Biochemist: What surface does the binder cover on our target, small ribosomal subunit protein bS16 from Chloroflexota?

The target sequence is: MIKLRLRRTGSKKRPSYRIVVAPSTAPRDGRFLEIVGYYNPLNDPPTVSVKEARLFHWLSVGGQMTDSLKRILKYHGTIERYNLFKSGELTKEDLDVDTDKEGKVAESTETEVSEVEAPEIEMPEVELPTSG

The starting antibody Fv is: VH: EVQLVESGGGLVQPGGSLRLSCAASGFDLDDVYMHWVRQAPGKGLEWVARIMYGGSLIRYADSVKGRFTISADTSKNTAYLQMNSLRAEDTAVYYCAKDDPLYPYNGMDVWGQGTLVTVSS VL: DIQMTQSPSSLSASVGDRVTITCRASQDISYNKVQLLAWYQQKPGKAPKLLIYWADDLESGVPSRFSGSGSGTDFTLTISSLQPEDFATYYCQQAKSPYPTFGQGTKVEIK

Here is the predicted structure of the unmutated complex.
């Protein structure tokens, strides 16, 4: 089972968190599969940065958020955007707009698709880009 | 078990000083916002001060700014409120409370039982 | 500074009654559609107890007869069927600014 959770990376008086994907059997401070964002509680207001395409991929394949992460992402508006993505109201092209360039972890996939009108090739819409 | 225990209240004359303590157990003081909130007899709640992570992001209410100092000793897992130049209107029960930084601005989820400060001549 | 105004200041009710308390903020206290308002219950001689955060989320261990609603500046706490242990004073508190402020309180008394 895959969990999405917070991993503390800040110092004693300056906590900072990465949003990580990890096996549920992994220790809390152990190995993780991917960093999908960060949370800085020291800013006012606190800041959240997410790689939406990567986060939504892991959620769509059955990844489970801890209660703490779910609340933070609700506060940030990410839970609502995920629901809109699941319903089809947001597409892959709507993800990670205005959030790129947040250091190394903030990337968007630009779709430079020279898509020629072809007879009814429908794009699947929950698939994430394979490269960043 | 998560607990907060205040101590240090008492009777003091106007212009005097008093130091309140808030001992935390069951969590690390470095991981929370700590607040002091006071309640004058028969009155409502008034927020006084906040400290985050045992030393940063300190804020004060205007009514106490320059007279009160919030601090923390993370080795003792204890927050403090140093109250100087006390006035009659500072008479209140003083509560310490925590807010969880993992749930920004979700309210003060744990409170101590309070300590009474009486400022009277 | 965000001012919080509760109404009524006090009310009398019987066990089993539905009770509604309102809270108005002097400015919008939302962030990303999350309403940054908390409700507290306080019994005489006791510390306040958090009931509701973000306007409508129940704190763990709070009975389901308590509910909250509202958005922007206007908020409501509802007790669907008043119990003997619910006679207390209730406070709202905004968490939008770094300077929390409380409403003046609403005392719920036995009729």

Structural biologist: It covers a helical face and neighbouring strands and loops, from Arg8 through the Tyr39–Pro46 stretch to Ser68–Glu80. Target residues go unprefixed, H: and L: mark the heavy and light chains, and numbering is sequential along each. Every structure and binding outcome here is predicted, not measured.

Biochemist: Rate this set as positive, negative or null for affinity: H:serine 56 to isoleucine, H:leucine 102 to phenylalanine, H:tyrosine 105 to aspartate and L:valine 34 to aspartate.

Structural biologist: Strongly negative, by prediction. No reliable complex emerges, so the start remains the incumbent. There, H:Leu102 touches Tyr17 and Ile72, while H:Tyr105 and L:Val34 flank Tyr75. Charges beside that ring may be costly, but no edit is isolated.

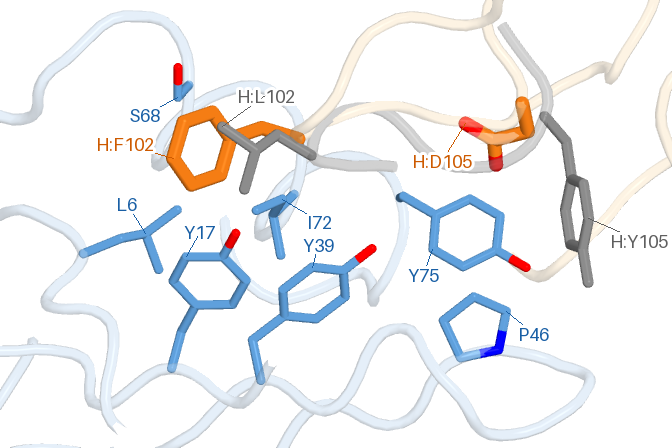
H:leucine 102 to phenylalanine and H:tyrosine 105 to aspartate are overlaid on the earlier pose near Tyr17, Ile72 and Tyr75, with old side chains gray, new ones orange and target residues blue. These views use one predicted model apiece and draw its polar contacts as dashes; some don't hold up in repeat predictions, and the text doesn't count them.

Biochemist: Say whether H:asparagine 106 to glutamate raises binding.

Structural biologist: It does in the model, and is kept. The asparagine, in CDR-H3, only grazes Arg71. Glutamate, longer and negative, forms a salt bridge with it, which probably outweighs the lost hydrogen bond from L:Tyr53 to that arginine.

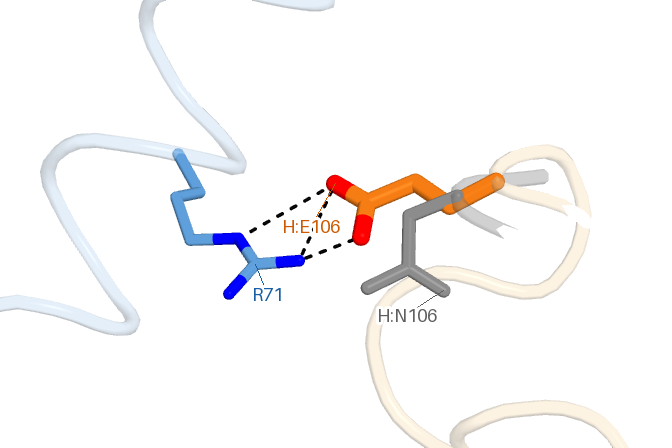
H:asparagine 106 to glutamate is shown with Arg71.

Biochemist: Should I expect L:tyrosine 31 to lysine to boost binding?

Structural biologist: Yes, a boost is predicted, and this becomes the incumbent. Both side chains lie against Tyr75, so that contact doesn't explain it. The binder resettles, and H:Tyr33 gains hydrogen bonds to the Leu42 and Asn43 backbone, so the benefit may be indirect.

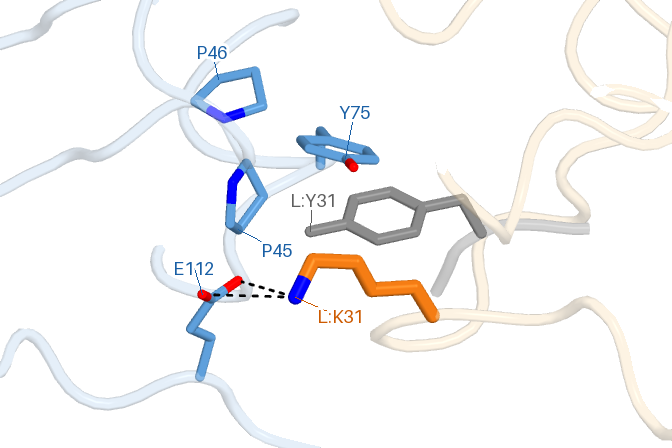
L:tyrosine 31 to lysine is shown with Pro45, Pro46 and Tyr75.

Biochemist: Is the H:proline 101 to leucine variant predicted to bind more strongly?

Structural biologist: No, it appears comparable and is not kept. Proline only brushes Pro41, whereas leucine rests against it and makes a backbone hydrogen bond to Tyr39. However, H:Tyr33 loses its hold on Leu42 and Asn43, perhaps cancelling the gain.

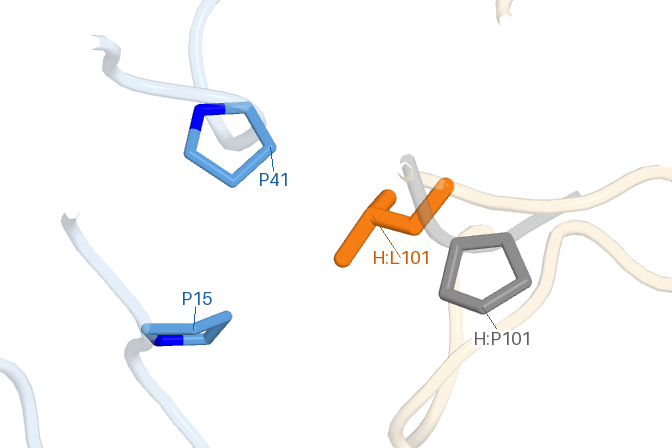
H:proline 101 to leucine is shown with Pro15 and Pro41.

Biochemist: How does H:arginine 59 to threonine rate for affinity?

Structural biologist: Strongly negative, the prediction says. The arginine, in CDR-H2, forms a salt bridge with Asp44, while short, neutral threonine makes no lasting contact. H:Tyr33 also lets go of that loop, suggesting the bridge helps hold its surroundings in place.

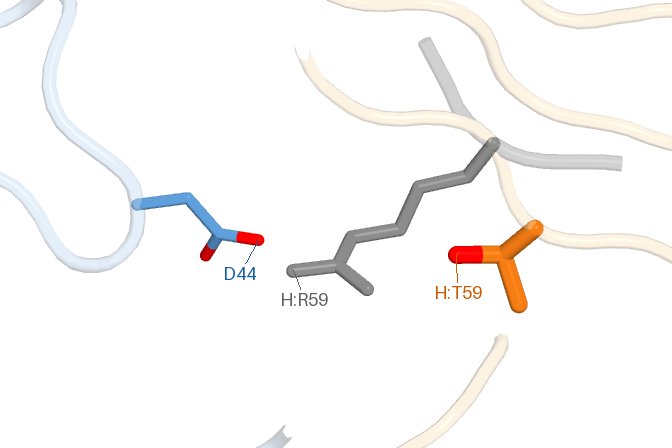
H:arginine 59 to threonine is shown with Asp44.

Biochemist: Say whether binding rises with H:aspartate 31 to asparagine, H:proline 104 to valine, H:tyrosine 105 to serine and L:lysine 31 to arginine.

Structural biologist: It doesn't; predicted binding falls. The salt bridge from H:Asp31 to Arg8 becomes a hydrogen bond. Valine trades Pro41 and Pro46 for Tyr75, and serine loses most of the tyrosine's contact with Pro46 and Tyr75. Arginine's new hydrogen bond to Tyr75 apparently cannot compensate.

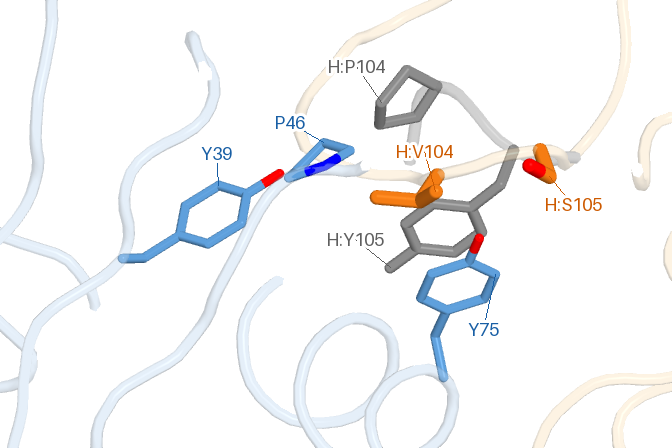
H:proline 104 to valine and H:tyrosine 105 to serine are shown with Tyr39, Pro46 and Tyr75, the old binder overlaid on the new pose.

Biochemist: Should I expect a boost from H:aspartate 30 to proline, H:tyrosine 33 to valine, H:proline 101 to phenylalanine and H:tyrosine 105 to leucine?

Structural biologist: No, expect a steep decline. The binder moves, and phenylalanine reaches Pro15, Tyr17 and Pro41. But H:Pro30 gives up Lys13, valine loses the tyrosine's backbone bonds to Leu42 and Asn43, and leucine keeps Tyr75 without Pro46. Any of these could contribute.

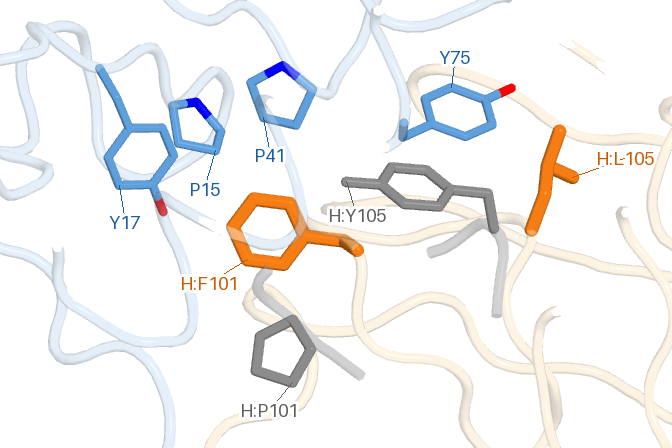
H:tyrosine 105 to leucine and H:proline 101 to phenylalanine are shown with Pro15, Tyr17, Pro41 and Tyr75, the old binder overlaid on the new pose.

Biochemist: Is stronger binding predicted with H:aspartate 31 to threonine, H:methionine 52 to isoleucine, H:leucine 102 to tyrosine and H:tyrosine 103 to aspartate?

Structural biologist: No, it appears far weaker, with no dependable placement on the target. The original residues engage Arg8, Leu42, the Leu6–Tyr17 patch and the Ser68–Ile72 helix, respectively. With all of those disturbed together, I can't assign blame.

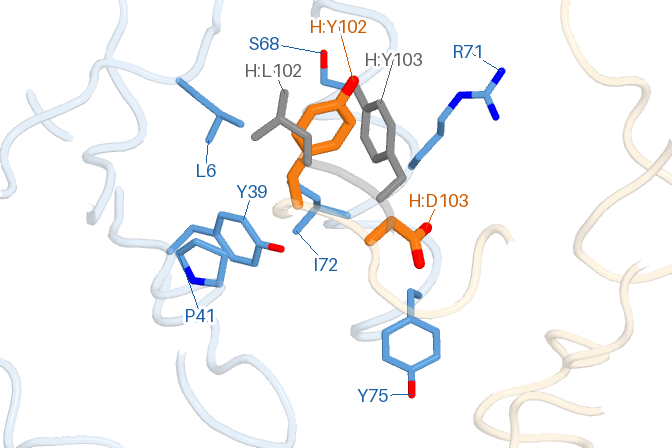
H:leucine 102 to tyrosine and H:tyrosine 103 to aspartate are shown with Leu6, Tyr39, Ser68, Arg71 and Ile72.

Biochemist: Rate H:tyrosine 33 to asparagine for affinity.

Structural biologist: Negative, most likely. The tyrosine, in CDR-H1, leans on Leu42 and hydrogen-bonds to the backbone there and at Asn43. Asparagine can hydrogen-bond too, but makes no stable contact, presumably because it is too short.

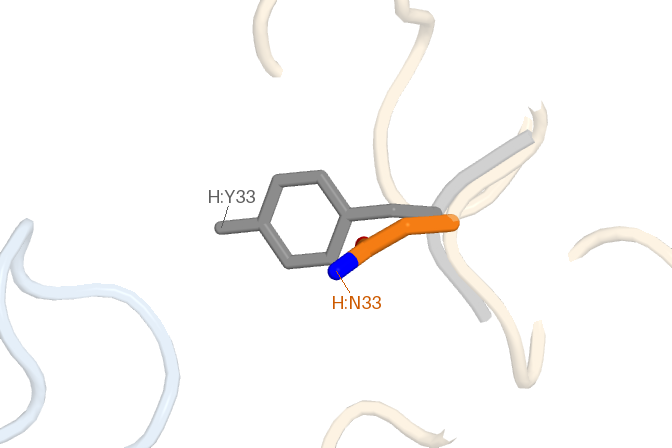
H:tyrosine 33 to asparagine is shown with the old binder overlaid on the new pose and no target residue close enough to draw.

Biochemist: Say whether L:asparagine 32 to glycine raises binding.

Structural biologist: It doesn't; predicted binding drops sharply, and no convincing complex forms. The asparagine, in CDR-L1, hydrogen-bonds to the Tyr75 and His76 backbone at the helix end and touches Gly77. Glycine has no side chain to do this, and may also loosen the loop.

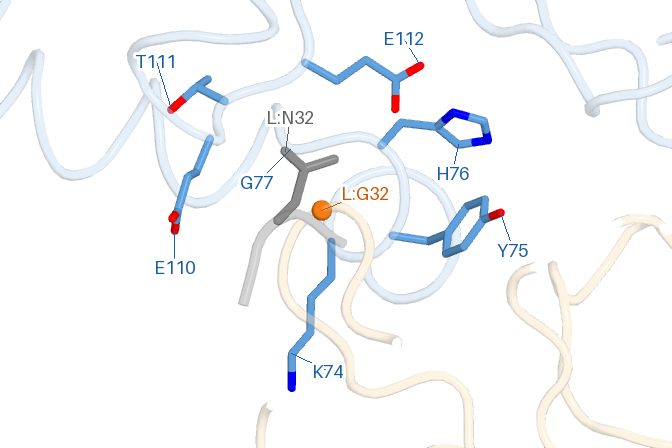
L:asparagine 32 to glycine is overlaid on the earlier pose near Tyr75, His76 and Gly77.

Biochemist: Should I expect a boost from H:aspartate 30 to asparagine, H:methionine 52 to lysine, H:leucine 57 to tyrosine and H:tyrosine 103 to histidine?

Structural biologist: Yes, a boost is likely, and all are carried forward. In an altered pose, lysine keeps Leu42 and adds a hydrogen bond to the Pro41 backbone. Histidine keeps the ring's contacts with Ser68, Arg71 and Ile72 while hydrogen-bonding to Ser68. H:Tyr57 covers Asn43 and Asp44 as leucine does, and H:Asn30 leaves Lys13. The added bonds plausibly help, but the credit belongs to the group.

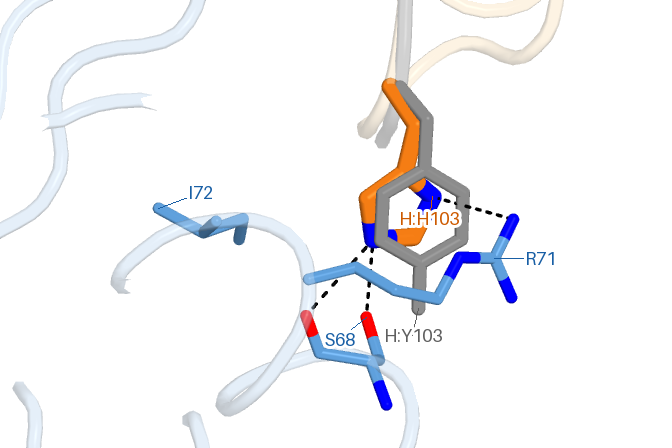
H:tyrosine 103 to histidine is shown with Ser68, Arg71 and Ile72, the old binder overlaid on the new pose.

Biochemist: Is a variant with H:tyrosine 57 to histidine, H:isoleucine 58 to arginine, L:asparagine 32 to isoleucine and L:serine 97 to tyrosine predicted to bind more strongly?

Structural biologist: No, it appears much weaker. Histidine loses most of the contact with Asn43 and Asp44, and H:Arg58 and L:Tyr97, like their predecessors, hold nothing. L:Ile32 touches Gly77 but lacks the helix-end hydrogen bonds, a loss that may matter here as with glycine. The binder also shifts, and L:Lys33 loses its salt bridge to Glu80.

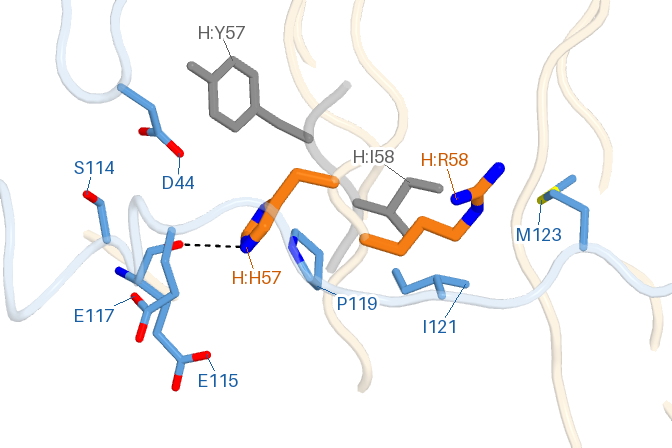
H:tyrosine 57 to histidine and H:isoleucine 58 to arginine are shown with Asp44, Ser114 and Glu115.

Biochemist: Rate H:leucine 102 to tyrosine on its own.

Structural biologist: Strongly negative, most likely. Tyrosine keeps leucine's contact with Tyr17 and backbone bond to Tyr39, and adds Leu6 and Ser68. Yet the binder is displaced and H:His103 loses a hydrogen bond to Ser68. I infer that the ring is too bulky, which fits the earlier variants with an aromatic here.

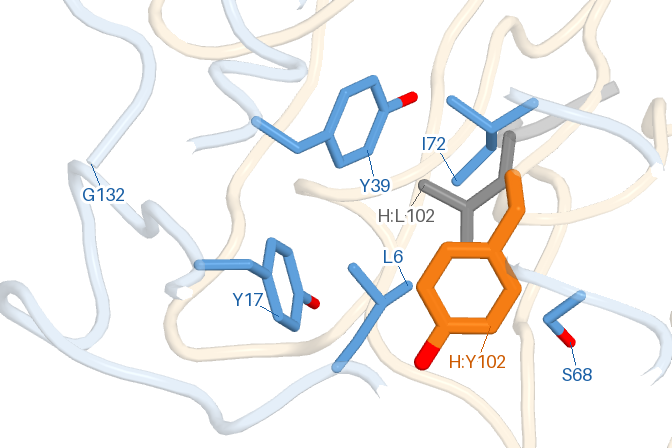
H:leucine 102 to tyrosine is shown with Leu6, Tyr17, Tyr39 and Ser68.

Biochemist: Say whether binding rises with H:aspartate 28 to serine, H:aspartate 31 to serine, H:tyrosine 33 to phenylalanine and H:tyrosine 53 to leucine.

Structural biologist: It doesn't; predicted binding is flat, and the incumbent stays. The aspartates only skim Lys12 or Arg8 in this incumbent, so there may be little to lose. Phenylalanine stays against Asp44 without tyrosine's hydrogen bond, leucine leaves Leu42, and H:Arg59 loses its salt bridge as the binder moves. The contacts don't explain why this costs so little.

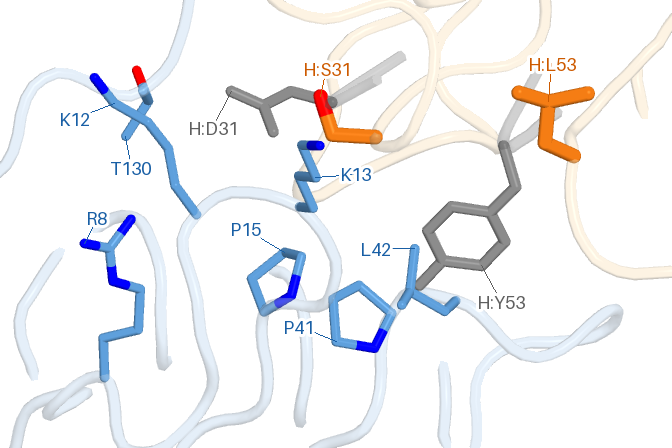
H:aspartate 31 to serine and H:tyrosine 53 to leucine are shown with Arg8, Lys12 and Leu42.

Biochemist: Should I expect H:tyrosine 53 to arginine to boost binding?

Structural biologist: No, expect no real change, and it is not kept. Despite some movement of the binder, arginine lies against Leu42 just as tyrosine does. This CDR-H2 position seems not to need a ring.

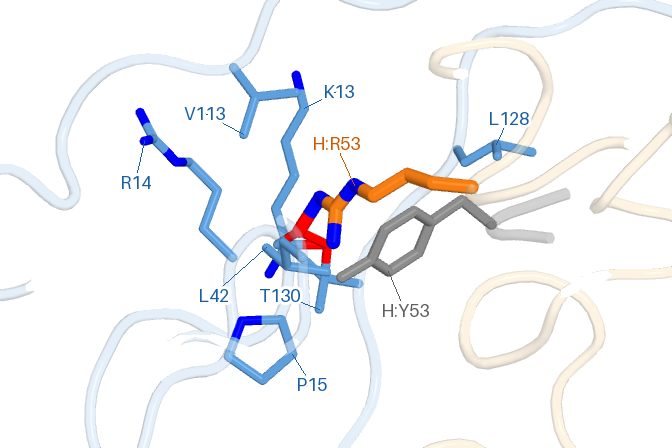
H:tyrosine 53 to arginine is shown with Lys13, Pro15 and Leu42.

Biochemist: Is the variant with H:glycine 54 to alanine and H:proline 101 to leucine predicted to bind more strongly?

Structural biologist: Yes, it appears stronger and becomes the incumbent. Alanine reaches Pro15 where glycine has no contact, and leucine spans Pro15 and Pro41 where proline only brushes Pro41. The binder adjusts, losing hydrogen bonds to Asp44 and Tyr39, so better nonpolar cover probably supplies the gain. The leucine alone looks neutral in an earlier incumbent, but the background differs, so I can't credit alanine alone.

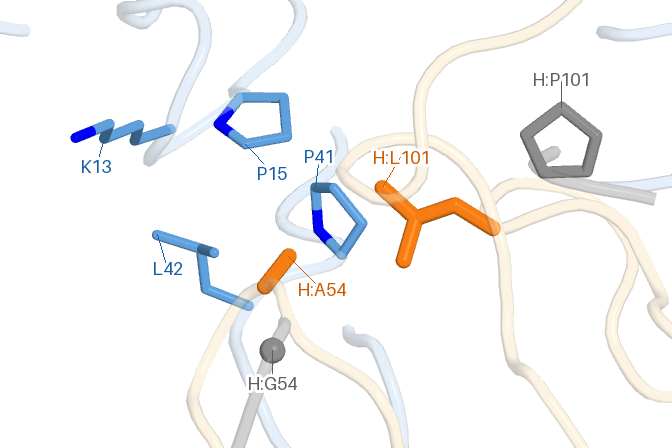
H:glycine 54 to alanine and H:proline 101 to leucine are shown with Pro15 and Pro41, the old binder overlaid on the new pose.

Biochemist: Rate H:isoleucine 58 to threonine with L:alanine 95 to leucine.

Structural biologist: Null, most likely, so neither is kept. Neither position engages the target before or after. H:Ala54 slips off Pro15 at no evident cost.

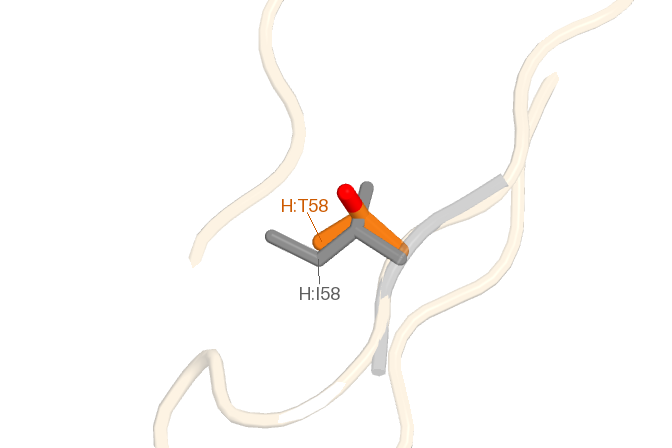
H:isoleucine 58 to threonine is shown with the old binder overlaid on the new pose and no target residue close enough to draw.

Biochemist: Which design is best overall?

Structural biologist: The incumbent carrying H:Asn30, H:Lys52, H:Ala54, H:Tyr57, H:Leu101, H:His103, H:Glu106 and L:Lys31. It is predicted to bind far better than the start, with a confidently modelled interface.

Its sequence is: VH: EVQLVESGGGLVQPGGSLRLSCAASGFDLNDVYMHWVRQAPGKGLEWVARIKYAGSYIRYADSVKGRFTISADTSKNTAYLQMNSLRAEDTAVYYCAKDDLLHPYEGMDVWGQGTLVTVSS VL: DIQMTQSPSSLSASVGDRVTITCRASQDISKNKVQLLAWYQQKPGKAPKLLIYWADDLESGVPSRFSGSGSGTDFTLTISSLQPEDFATYYCQQAKSPYPTFGQGTKVEIK

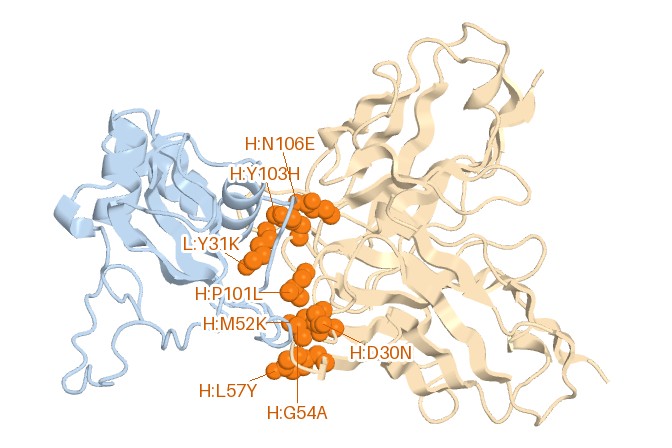
The final complex shows the target in pale blue, the binder in pale orange and side chains that differ from the start as orange spheres.

Biochemist: So what does this target want from a binder?

Structural biologist: The predictions favor matched charges around snug nonpolar contacts. Single edits support glutamate at H:106 for Arg71, arginine at H:59 for Asp44, asparagine at L:32 for the helix-end backbone, lysine at L:31 beside Tyr75, and leucine at H:102 against Tyr17, Tyr39 and Ile72.

Less directly, they favor nonpolar cover of Pro15 and Pro41 from H:101 and H:54, hydrogen-bonding side chains at H:52 for the Pro41–Asn43 backbone and at H:103 for Ser68, and tyrosine at H:105 against Tyr75. The final model also pairs H:Asp31 with Arg8, H:Arg50 with Asp44 and L:Lys33 with Glu80.

They argue against an aromatic ring at H:102, short side chains at H:33 or H:59, and removing the amide at L:32. Extra contacts alone are no guide, since they can come at the expense of a neighbour's hydrogen bonds.